# Nanobody mutations against a histidine phosphatase family protein

The target is a histidine phosphatase family protein from a Gammaproteobacteria bacterium.

Target sequence: MPTPRCTILFAYRRGAHTSGLRTAQSILRPHPRRPRRGRSAVRRITLVRHGHAAAHAEGGDFQRPLDGRGRREVAQTATAIRDRIGAPSLMLASSAVRTTQTATILRDRLSTPDTTLPLVFERSLYHADWSHLLEVLQASDDATPHLLLVGHNPGISELALRWSRHFPEYADFQGFGTAGWCSATFAAAATAAATADLSGLSVPIEAFFSPAPL

Starting nanobody (numbered sequentially, without an antibody scheme): QVQLVESGGGLVQAGDSLRLSCAASGRSFNVAAYAWFRQAPGKEREFVAAIITFLGRTYYADSVRGRFTISKDNAKNTVNLRMNSLKSEDTAIYYCAAGTMIMSDHLKEGDYYDYWGQGTQVTVSS

The two are predicted to dock like this:
Amino acid sequence: MPTPRCTILFAYRRGAHTSGLRTAQSILRPHPRRPRRGRSAVRRITLVRHGHAAAHAEGGDFQRPLDGRGRREVAQTATAIRDRIGAPSLMLASSAVRTTQTATILRDRLSTPDTTLPLVFERSLYHADWSHLLEVLQASDDATPHLLLVGHNPGISELALRWSRHFPEYADFQGFGTAGWCSATFAAAATAAATADLSGLSVPIEAFFSPAPL
Amino acid sequence: QVQLVESGGGLVQAGDSLRLSCAASGRSFNVAAYAWFRQAPGKEREFVAAIITFLGRTYYADSVRGRFTISKDNAKNTVNLRMNSLKSEDTAIYYCAAGTMIMSDHLKEGDYYDYWGQGTQVTVSS
Repeated sequence: MPTPRCTILFAYRRGAHTSGLRTAQSILRPHPRRPRRGRSAVRRITLVRHGHAAAHAEGGDFQRPLDGRGRREVAQTATAIRDRIGAPSLMLASSAVRTTQTATILRDRLSTPDTTLPLVFERSLYHADWSHLLEVLQASDDATPHLLLVGHNPGISELALRWSRHFPEYADFQGFGTAGWCSATFAAAATAAATADLSGLSVPIEAFFSPAPL
Repeated sequence: QVQLVESGGGLVQAGDSLRLSCAASGRSFNVAAYAWFRQAPGKEREFVAAIITFLGRTYYADSVRGRFTISKDNAKNTVNLRMNSLKSEDTAIYYCAAGTMIMSDHLKEGDYYDYWGQGTQVTVSS
């Protein structure tokens, strides 16, 4: 029986970089409470746009890797997510090189010695519009308390804007720069058989939006 | 680090049902996907079924679609393969596999799974 290794994804990993970017957006504290038996009372979704990428790559747009700036941006975003939100339960990403590298850096920095984060790459998320992103998020298991998705503009910013319009303090949010991110919580569905409404038709319980790394 | 242990194999008659279980253990282990593969004597290992955890998506080889069901029991941390309407062609060693980083369009390829069980024999007699 073979013992395969998923080495393709690790080939894009690089060491962490640091940057002095400061953009503090600290308004709300999460409401900590004991989850209901069987599932969480809320569901959190975190959206991340990939870091800055090389302008060109042999093999075309899909193959464009993160550059040095992009790696530093993603490291800053990982730290901000850990400090303000905490680690996700599941990570999804487009399978383009730049989103794969972004997700891998996030996974490495958000994992702990006790917990390795599951990461799934979906080709259909490559340049997905906002409605396809929503479809994938809606199809995910509602028992997943915190899902993080790494994607591309314009679709990932358009989805975030559908959430941010409910929050007057984010009226100036116009979408993501590279490694920009947001995190929002939604009410769990009324029954275990239904899924939370992530469309932004209903007001998210709380949210944080950052157009750039903090 | 992560250990996978299959159980539930055995000898059954054609048309019977059988349920395989795969128990996962180890440090804070979160799996992106589980799969079952099988290998008959003299044949190459082949994909049987997979489940992408947390997304609720299941995938099946054409030869088993409609007869086999993969499921995850989160409380017991087990993955199950219910096999109905068994045929002699289903005779094989069945292996549980798991991966923490998975490309969904390559989940039928064994190279994307990092953890494997030792296998359990299923024998279907006429």

All structures and binding effects here were computed rather than measured.

## Design 1: S28Y

The binder's Ser28, in CDR1, hydrogen-bonded to the backbone of target Asp114 and packed against Thr115. Replacing it with tyrosine left predicted affinity about the same. The pose shifted and Tyr28 found no steady contact, which suggests that the serine's interactions were dispensable. The starting design remained the baseline.

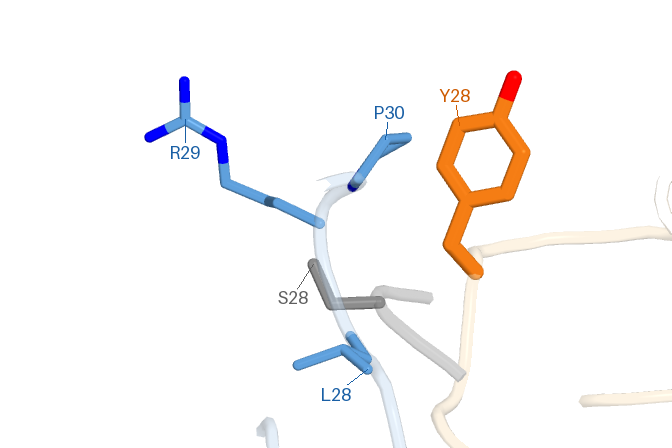
S28Y with target Leu28, Arg29 and Pro30, the old binder overlaid on the new pose (old side chain gray, new one orange, target residues blue). These views use one predicted model apiece and draw its polar contacts as dashes; the discussion ignores those that don't recur across predictions.

## Design 2: D114N

The binder's own Asp114, in CDR3, had no steady contact with the target. With asparagine there, predicted affinity hardly changed. The pose moved, but Asn114 engaged nothing consistently either, so the charge probably mattered little. The mutation was not kept.

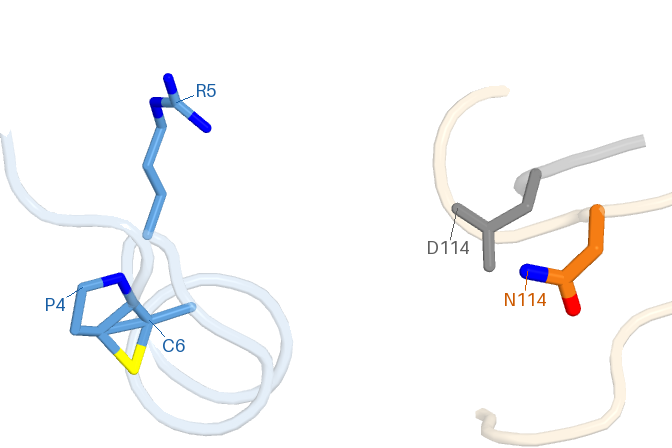
Binder mutation D114N with target Pro4, Arg5 and Cys6.

## Design 3: V31T and F54L

Binder Val31, in CDR1, only grazed target Pro118. Phe54, in CDR2, packed against target Leu90 and shared a backbone hydrogen bond with Asp141. Mutating both decreased predicted affinity, and the pair was dropped.

Thr31 still brushed Pro118. Leu54 kept the Leu90 contact, but its backbone bonded to target Thr144 instead of Asp141. Losing the flat ring or the Asp141 bond may have hurt, although the polar threonine could also have been responsible.

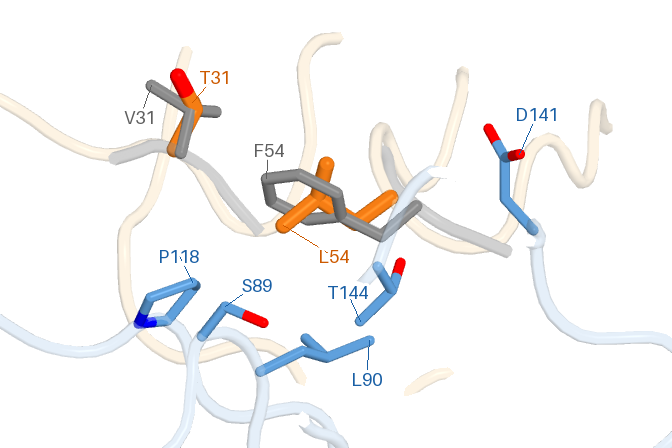
F54L and V31T with target Leu90, Pro118, Asp141 and Thr144.

## Design 4: M101D

Binder Met101, in CDR3, lay against target Arg107 on a helix and Leu119 and Phe121 on a strand. Aspartate brought a large decrease in predicted affinity and was discarded.

The variant could not be placed reliably, so its contacts are unknown. A nearby arginine might seem to invite an acid, but leucine and phenylalanine make this site largely hydrophobic. Burying a carboxylate there would probably cost more in lost hydration than it returned.

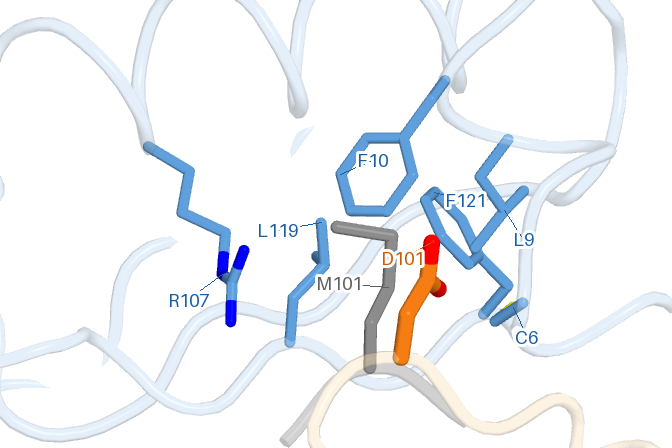
M101D overlaid on the earlier pose, with target Arg107, Leu119 and Phe121.

## Design 5: S28R

Arginine replaced binder Ser28, which touched target Thr115 and the backbone of Asp114. Predicted affinity was essentially unchanged, and the baseline stood. In the shifted pose, Arg28 formed no lasting contact, not even a salt bridge to that aspartate. A flexible side chain beside a loop may simply stay in solvent.

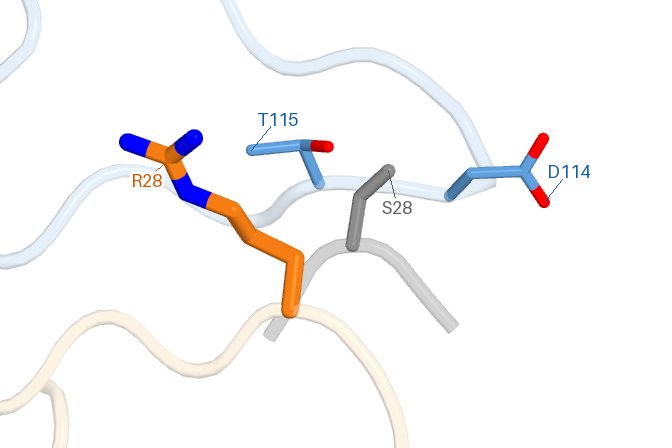
S28R with target Asp114 and Thr115.

## Design 6: M101V

Valine took the place of binder Met101 against target Arg107, Leu119 and Phe121. Predicted affinity increased, and this became the baseline.

Val101 kept those partners and added target Tyr12 as the pose adjusted, while binder Thr100 gained packing on target Thr116. Unlike aspartate, valine preserved the site's hydrophobic character. Its branched side chain also favors an extended backbone, which plausibly helped binder Thr100, Ile102 and Ser104 pair with the target strand at Leu119 and Phe121.

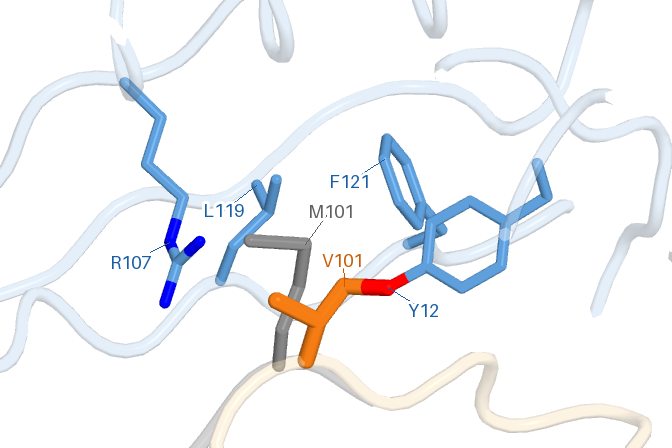
M101V with target Tyr12, Arg107, Leu119 and Phe121, the old binder overlaid on the new pose.

## Design 7: R57F and E109D

Both original residues formed salt bridges in the baseline: binder Arg57 (CDR2) with target Glu122, and binder Glu109 (CDR3) with target Arg5. Predicted affinity decreased sharply with the double mutation, which was not adopted.

The pose changed, and Phe57 settled against target Leu28, Pro30 and Ala139, while the shorter Asp109 had no steady partner. Binder Ala32 gained target Pro118, but binder Thr100 lost target Thr116. The new packing apparently could not replace the salt bridges, though the cost cannot be divided between the mutations.

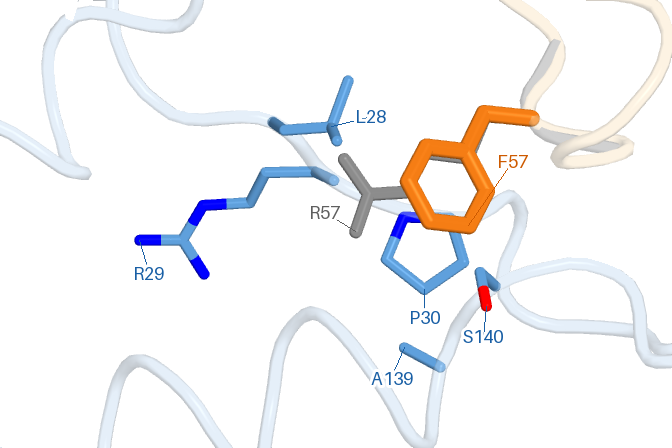
R57F with target Leu28, Pro30 and Ala139, the old binder overlaid on the new pose.

## Design 8: D105F

Binder Asp105, in CDR3, made only marginal contact with target Arg123. Phenylalanine caused a large decrease in predicted affinity, so the aspartate stayed.

The pose shifted, leaving Phe105 just within reach of target Ser95. Such faint contacts do not explain the size of the effect. The aspartate may have supported the loop's shape or offered longer-range attraction to the arginine.

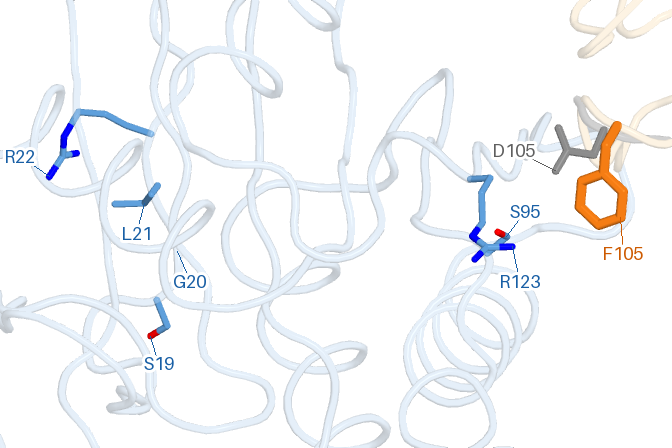
D105F with target Arg22, Ser95 and Arg123.

## Design 9: T58P and D105I

Binder Thr58, in CDR2, lightly touched target Ser26, as binder Asp105 did target Arg123. With proline and isoleucine in their places, predicted affinity decreased steeply, and neither was kept.

Neither new residue held a steady contact. In the altered pose, target Ser140 packed against binder Phe54 instead of Leu55, and binder Arg57 lost its salt bridge to target Glu122. The result was consistent with position 105 disfavoring hydrophobic residues, but proline could also have distorted CDR2.

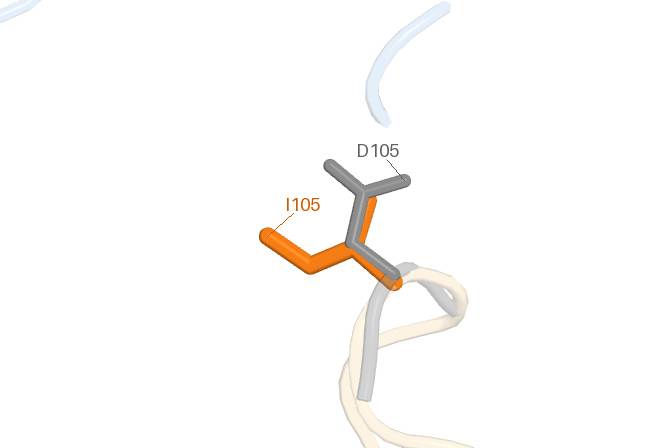
D105I, with the old binder overlaid on the new pose and no target residue near enough to draw.

## Design 10: F54H and Y112E

In the baseline, binder Phe54 packed on target Leu90 and Pro118 and bonded to Asp141 through the backbone. Binder Tyr112, in CDR3, rested on target Leu9 and His17. Together, the mutations increased predicted affinity, and both were carried forward.

His54 gave up Pro118, kept Leu90 and Asp141, and added a hydrogen bond to target Thr144. Glu112 had no steady contact. As the pose shifted, binder Ala32 picked up target Pro118 and binder Leu55 picked up target Leu92. A ring that can also hydrogen-bond seems suited to this partly polar patch, but neither mutation was tested alone.

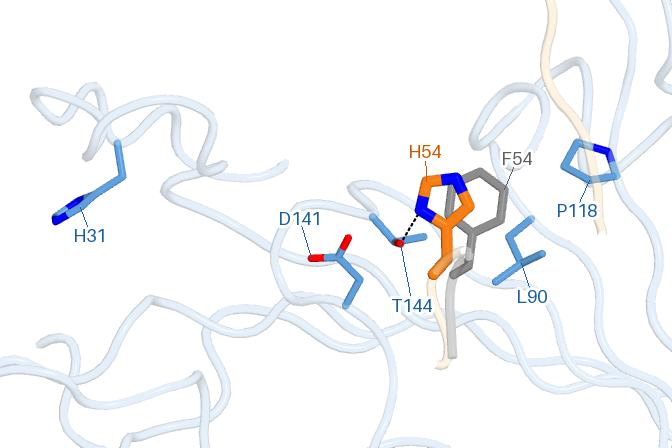
F54H with target Leu90, Pro118, Asp141 and Thr144.

## Design 11: V31I

Binder Val31, at the fringe of target Pro118, was enlarged to isoleucine. The result was a decrease in predicted affinity, so valine was retained.

Ile31 came no closer to packing properly, and the pose moved. Binder Arg27 gained a hydrogen bond to the backbone of target Asp114. However, binder Asn30 lost its hold on target Thr116 and Pro118, and binder Thr100 lost its hydrogen bond to target Arg107. Position 31 may matter mainly for positioning its neighbors, which would also fit the earlier threonine variant.

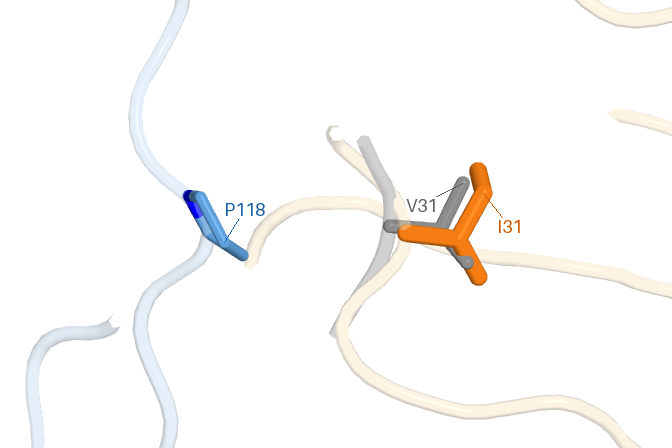
V31I with target Pro118.

## Design 12: N30Y and L55A

Binder Asn30, in CDR1, packed on target Pro118 and hydrogen-bonded through its backbone to Thr116. Binder Leu55, in CDR2, lay against target Leu92 and Ser140. Predicted affinity decreased when both were mutated, and the baseline was unchanged.

Tyr30 reproduced the asparagine's contacts, while Ala55 merely skimmed target Ala139. In the new pose, binder His54 gained packing on target Leu92, Val120 and Ser140 but lost its bond to Thr144. Binder Ala32 and Ile52 came away from target Pro118 and Val120, respectively. These mixed changes did not reveal which mutation was costly.

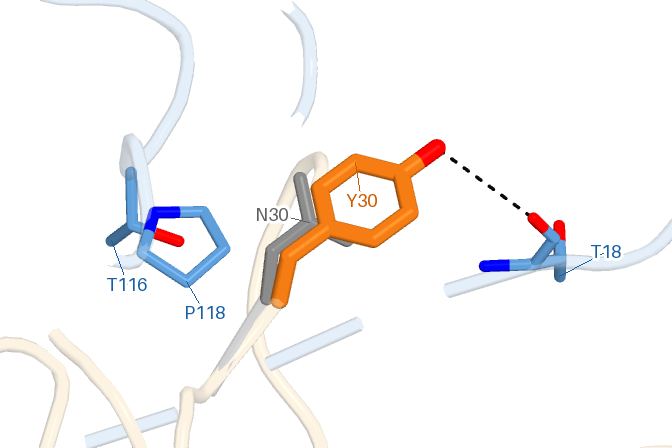
N30Y with target Thr18, Thr116 and Pro118, the old binder overlaid on the new pose.

## Design 13: L55N

This time binder Leu55, packed on target Leu92 and Ser140, was changed alone, to asparagine. Predicted affinity increased, giving a new baseline.

Asn55 only brushed target Ala139 and Ser140. Its neighbor His54 took over the packing on Leu92 and Ser140 and hydrogen-bonded to Ser140 instead of Thr144, while binder Ile52 lost target Val120. Making room for the histidine may have helped, but the alanine variant allowed similar packing without the Ser140 hydrogen bond. Asparagine's polarity or its ease in forming turns may therefore have mattered too.

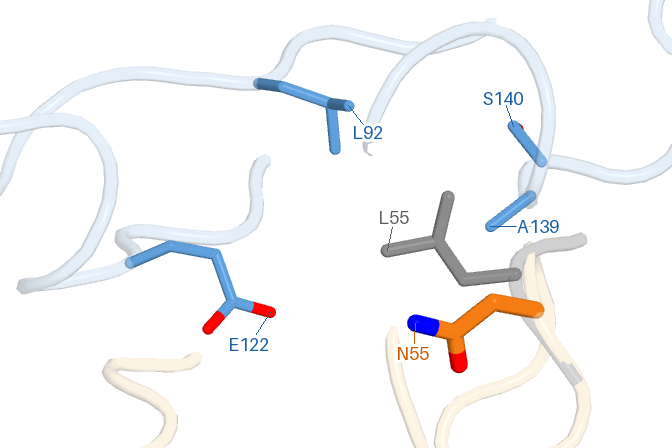
L55N with target Leu92, Glu122, Ala139 and Ser140.

## Design 14: S28F

By now binder Ser28 packed on target Thr115 and shared a backbone hydrogen bond with Thr116. Phenylalanine made no appreciable difference to predicted affinity and was not kept. After a shift in pose, Phe28 lay against target Asp114 and Thr115, with its backbone bonded to Thr115. As with tyrosine and arginine, this loop seemed to offer little reward for a bigger side chain.

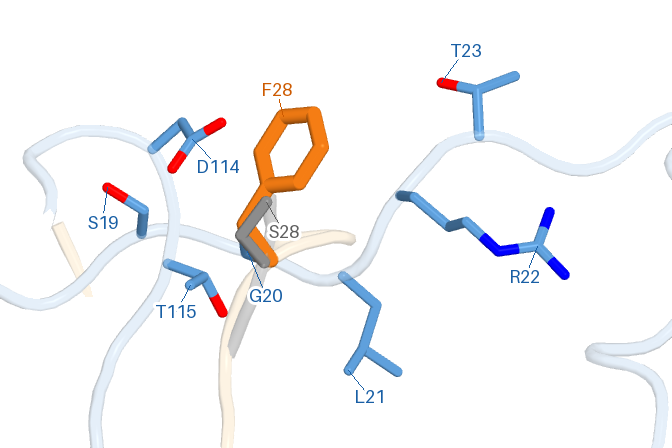
S28F with target Asp114 and Thr115, the old binder overlaid on the new pose.

## Design 15: F29Y

Binder Phe29, in CDR1, was in slight contact with target Thr116. Adding a hydroxyl left predicted affinity roughly level, so the baseline held. Tyr29 had no steady partner, the pose shifted, and binder Asn30 lost its backbone bond to target Thr116. That bond was apparently not critical by itself.

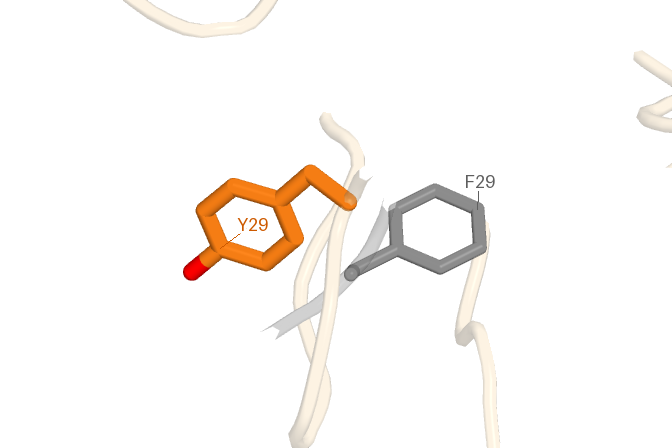
F29Y, with the old binder overlaid on the new pose and no target residue close enough to show.

## Design 16: F29I

Isoleucine replaced binder Phe29 and its glancing contact with target Thr116. Predicted affinity stayed about where it was, and the mutation was left out. Ile29 touched Thr116 just as lightly, while binder Asn30 gained a hydrogen bond to that residue's backbone. Together with the tyrosine result, this suggested that position 29 contributed little directly.

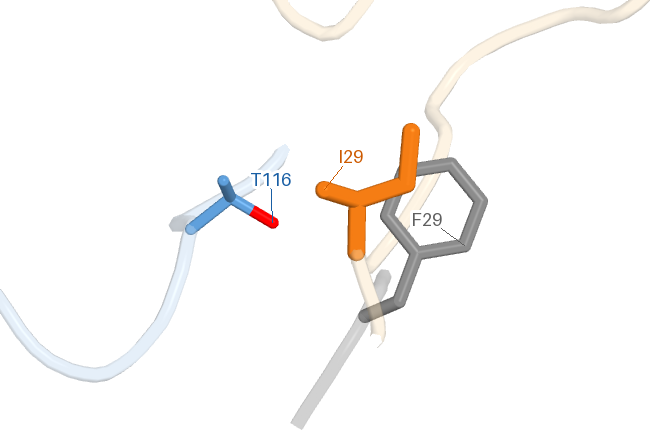
F29I with target Thr116.

## The final design and what the target favors

Design 13 was the best overall, carrying F54H, L55N, M101V and Y112E. Its predicted affinity showed a large increase over the start, and its interface was modelled with confidence.

Final sequence: QVQLVESGGGLVQAGDSLRLSCAASGRSFNVAAYAWFRQAPGKEREFVAAIITHNGRTYYADSVRGRFTISKDNAKNTVNLRMNSLKSEDTAIYYCAAGTVIMSDHLKEGDEYDYWGQGTQVTVSS

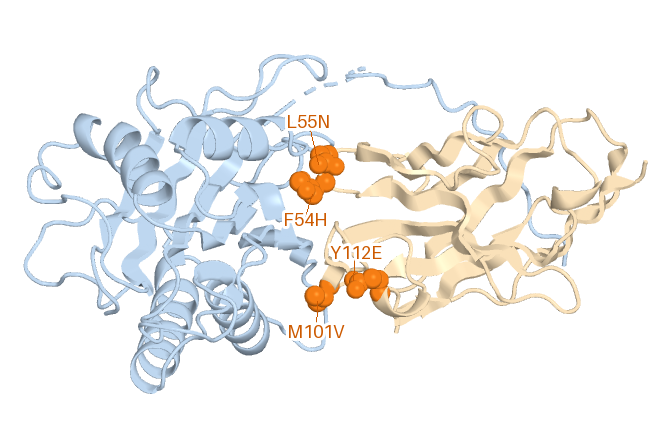
The final complex, with the target pale blue, the binder pale orange and the mutated side chains as orange spheres.

The predictions favored an interface built on CDR3 pairing with the target strand at Leu119 and Phe121, through the backbones of binder Thr100, Ile102 and Ser104. Binder Thr100 and Ser104 added hydrogen bonds to target Arg107 and Glu122, and binder Met103 packed on target Phe121, although none of these positions was varied. Position 101 did best with compact, hydrophobic valine and very poorly with aspartate.

In CDR2, the favored arrangement was His54 against target Leu90, Leu92, Ser140 and Asp141, with a small polar asparagine at 55. Histidine arrived together with Glu112, so its separate contribution remained uncertain. CDR1 lay along target Thr115, Thr116 and Pro118, where binder positions 28 and 29 tolerated substitutions without benefit and 31 did best as valine.

The predictions argued against a charge at binder position 101, a hydrophobic replacement for Asp105, and giving up the Arg57 and Glu109 salt bridges together. Binder Val31 and Asp105 also showed that a residue with hardly any target contact can still be worth keeping.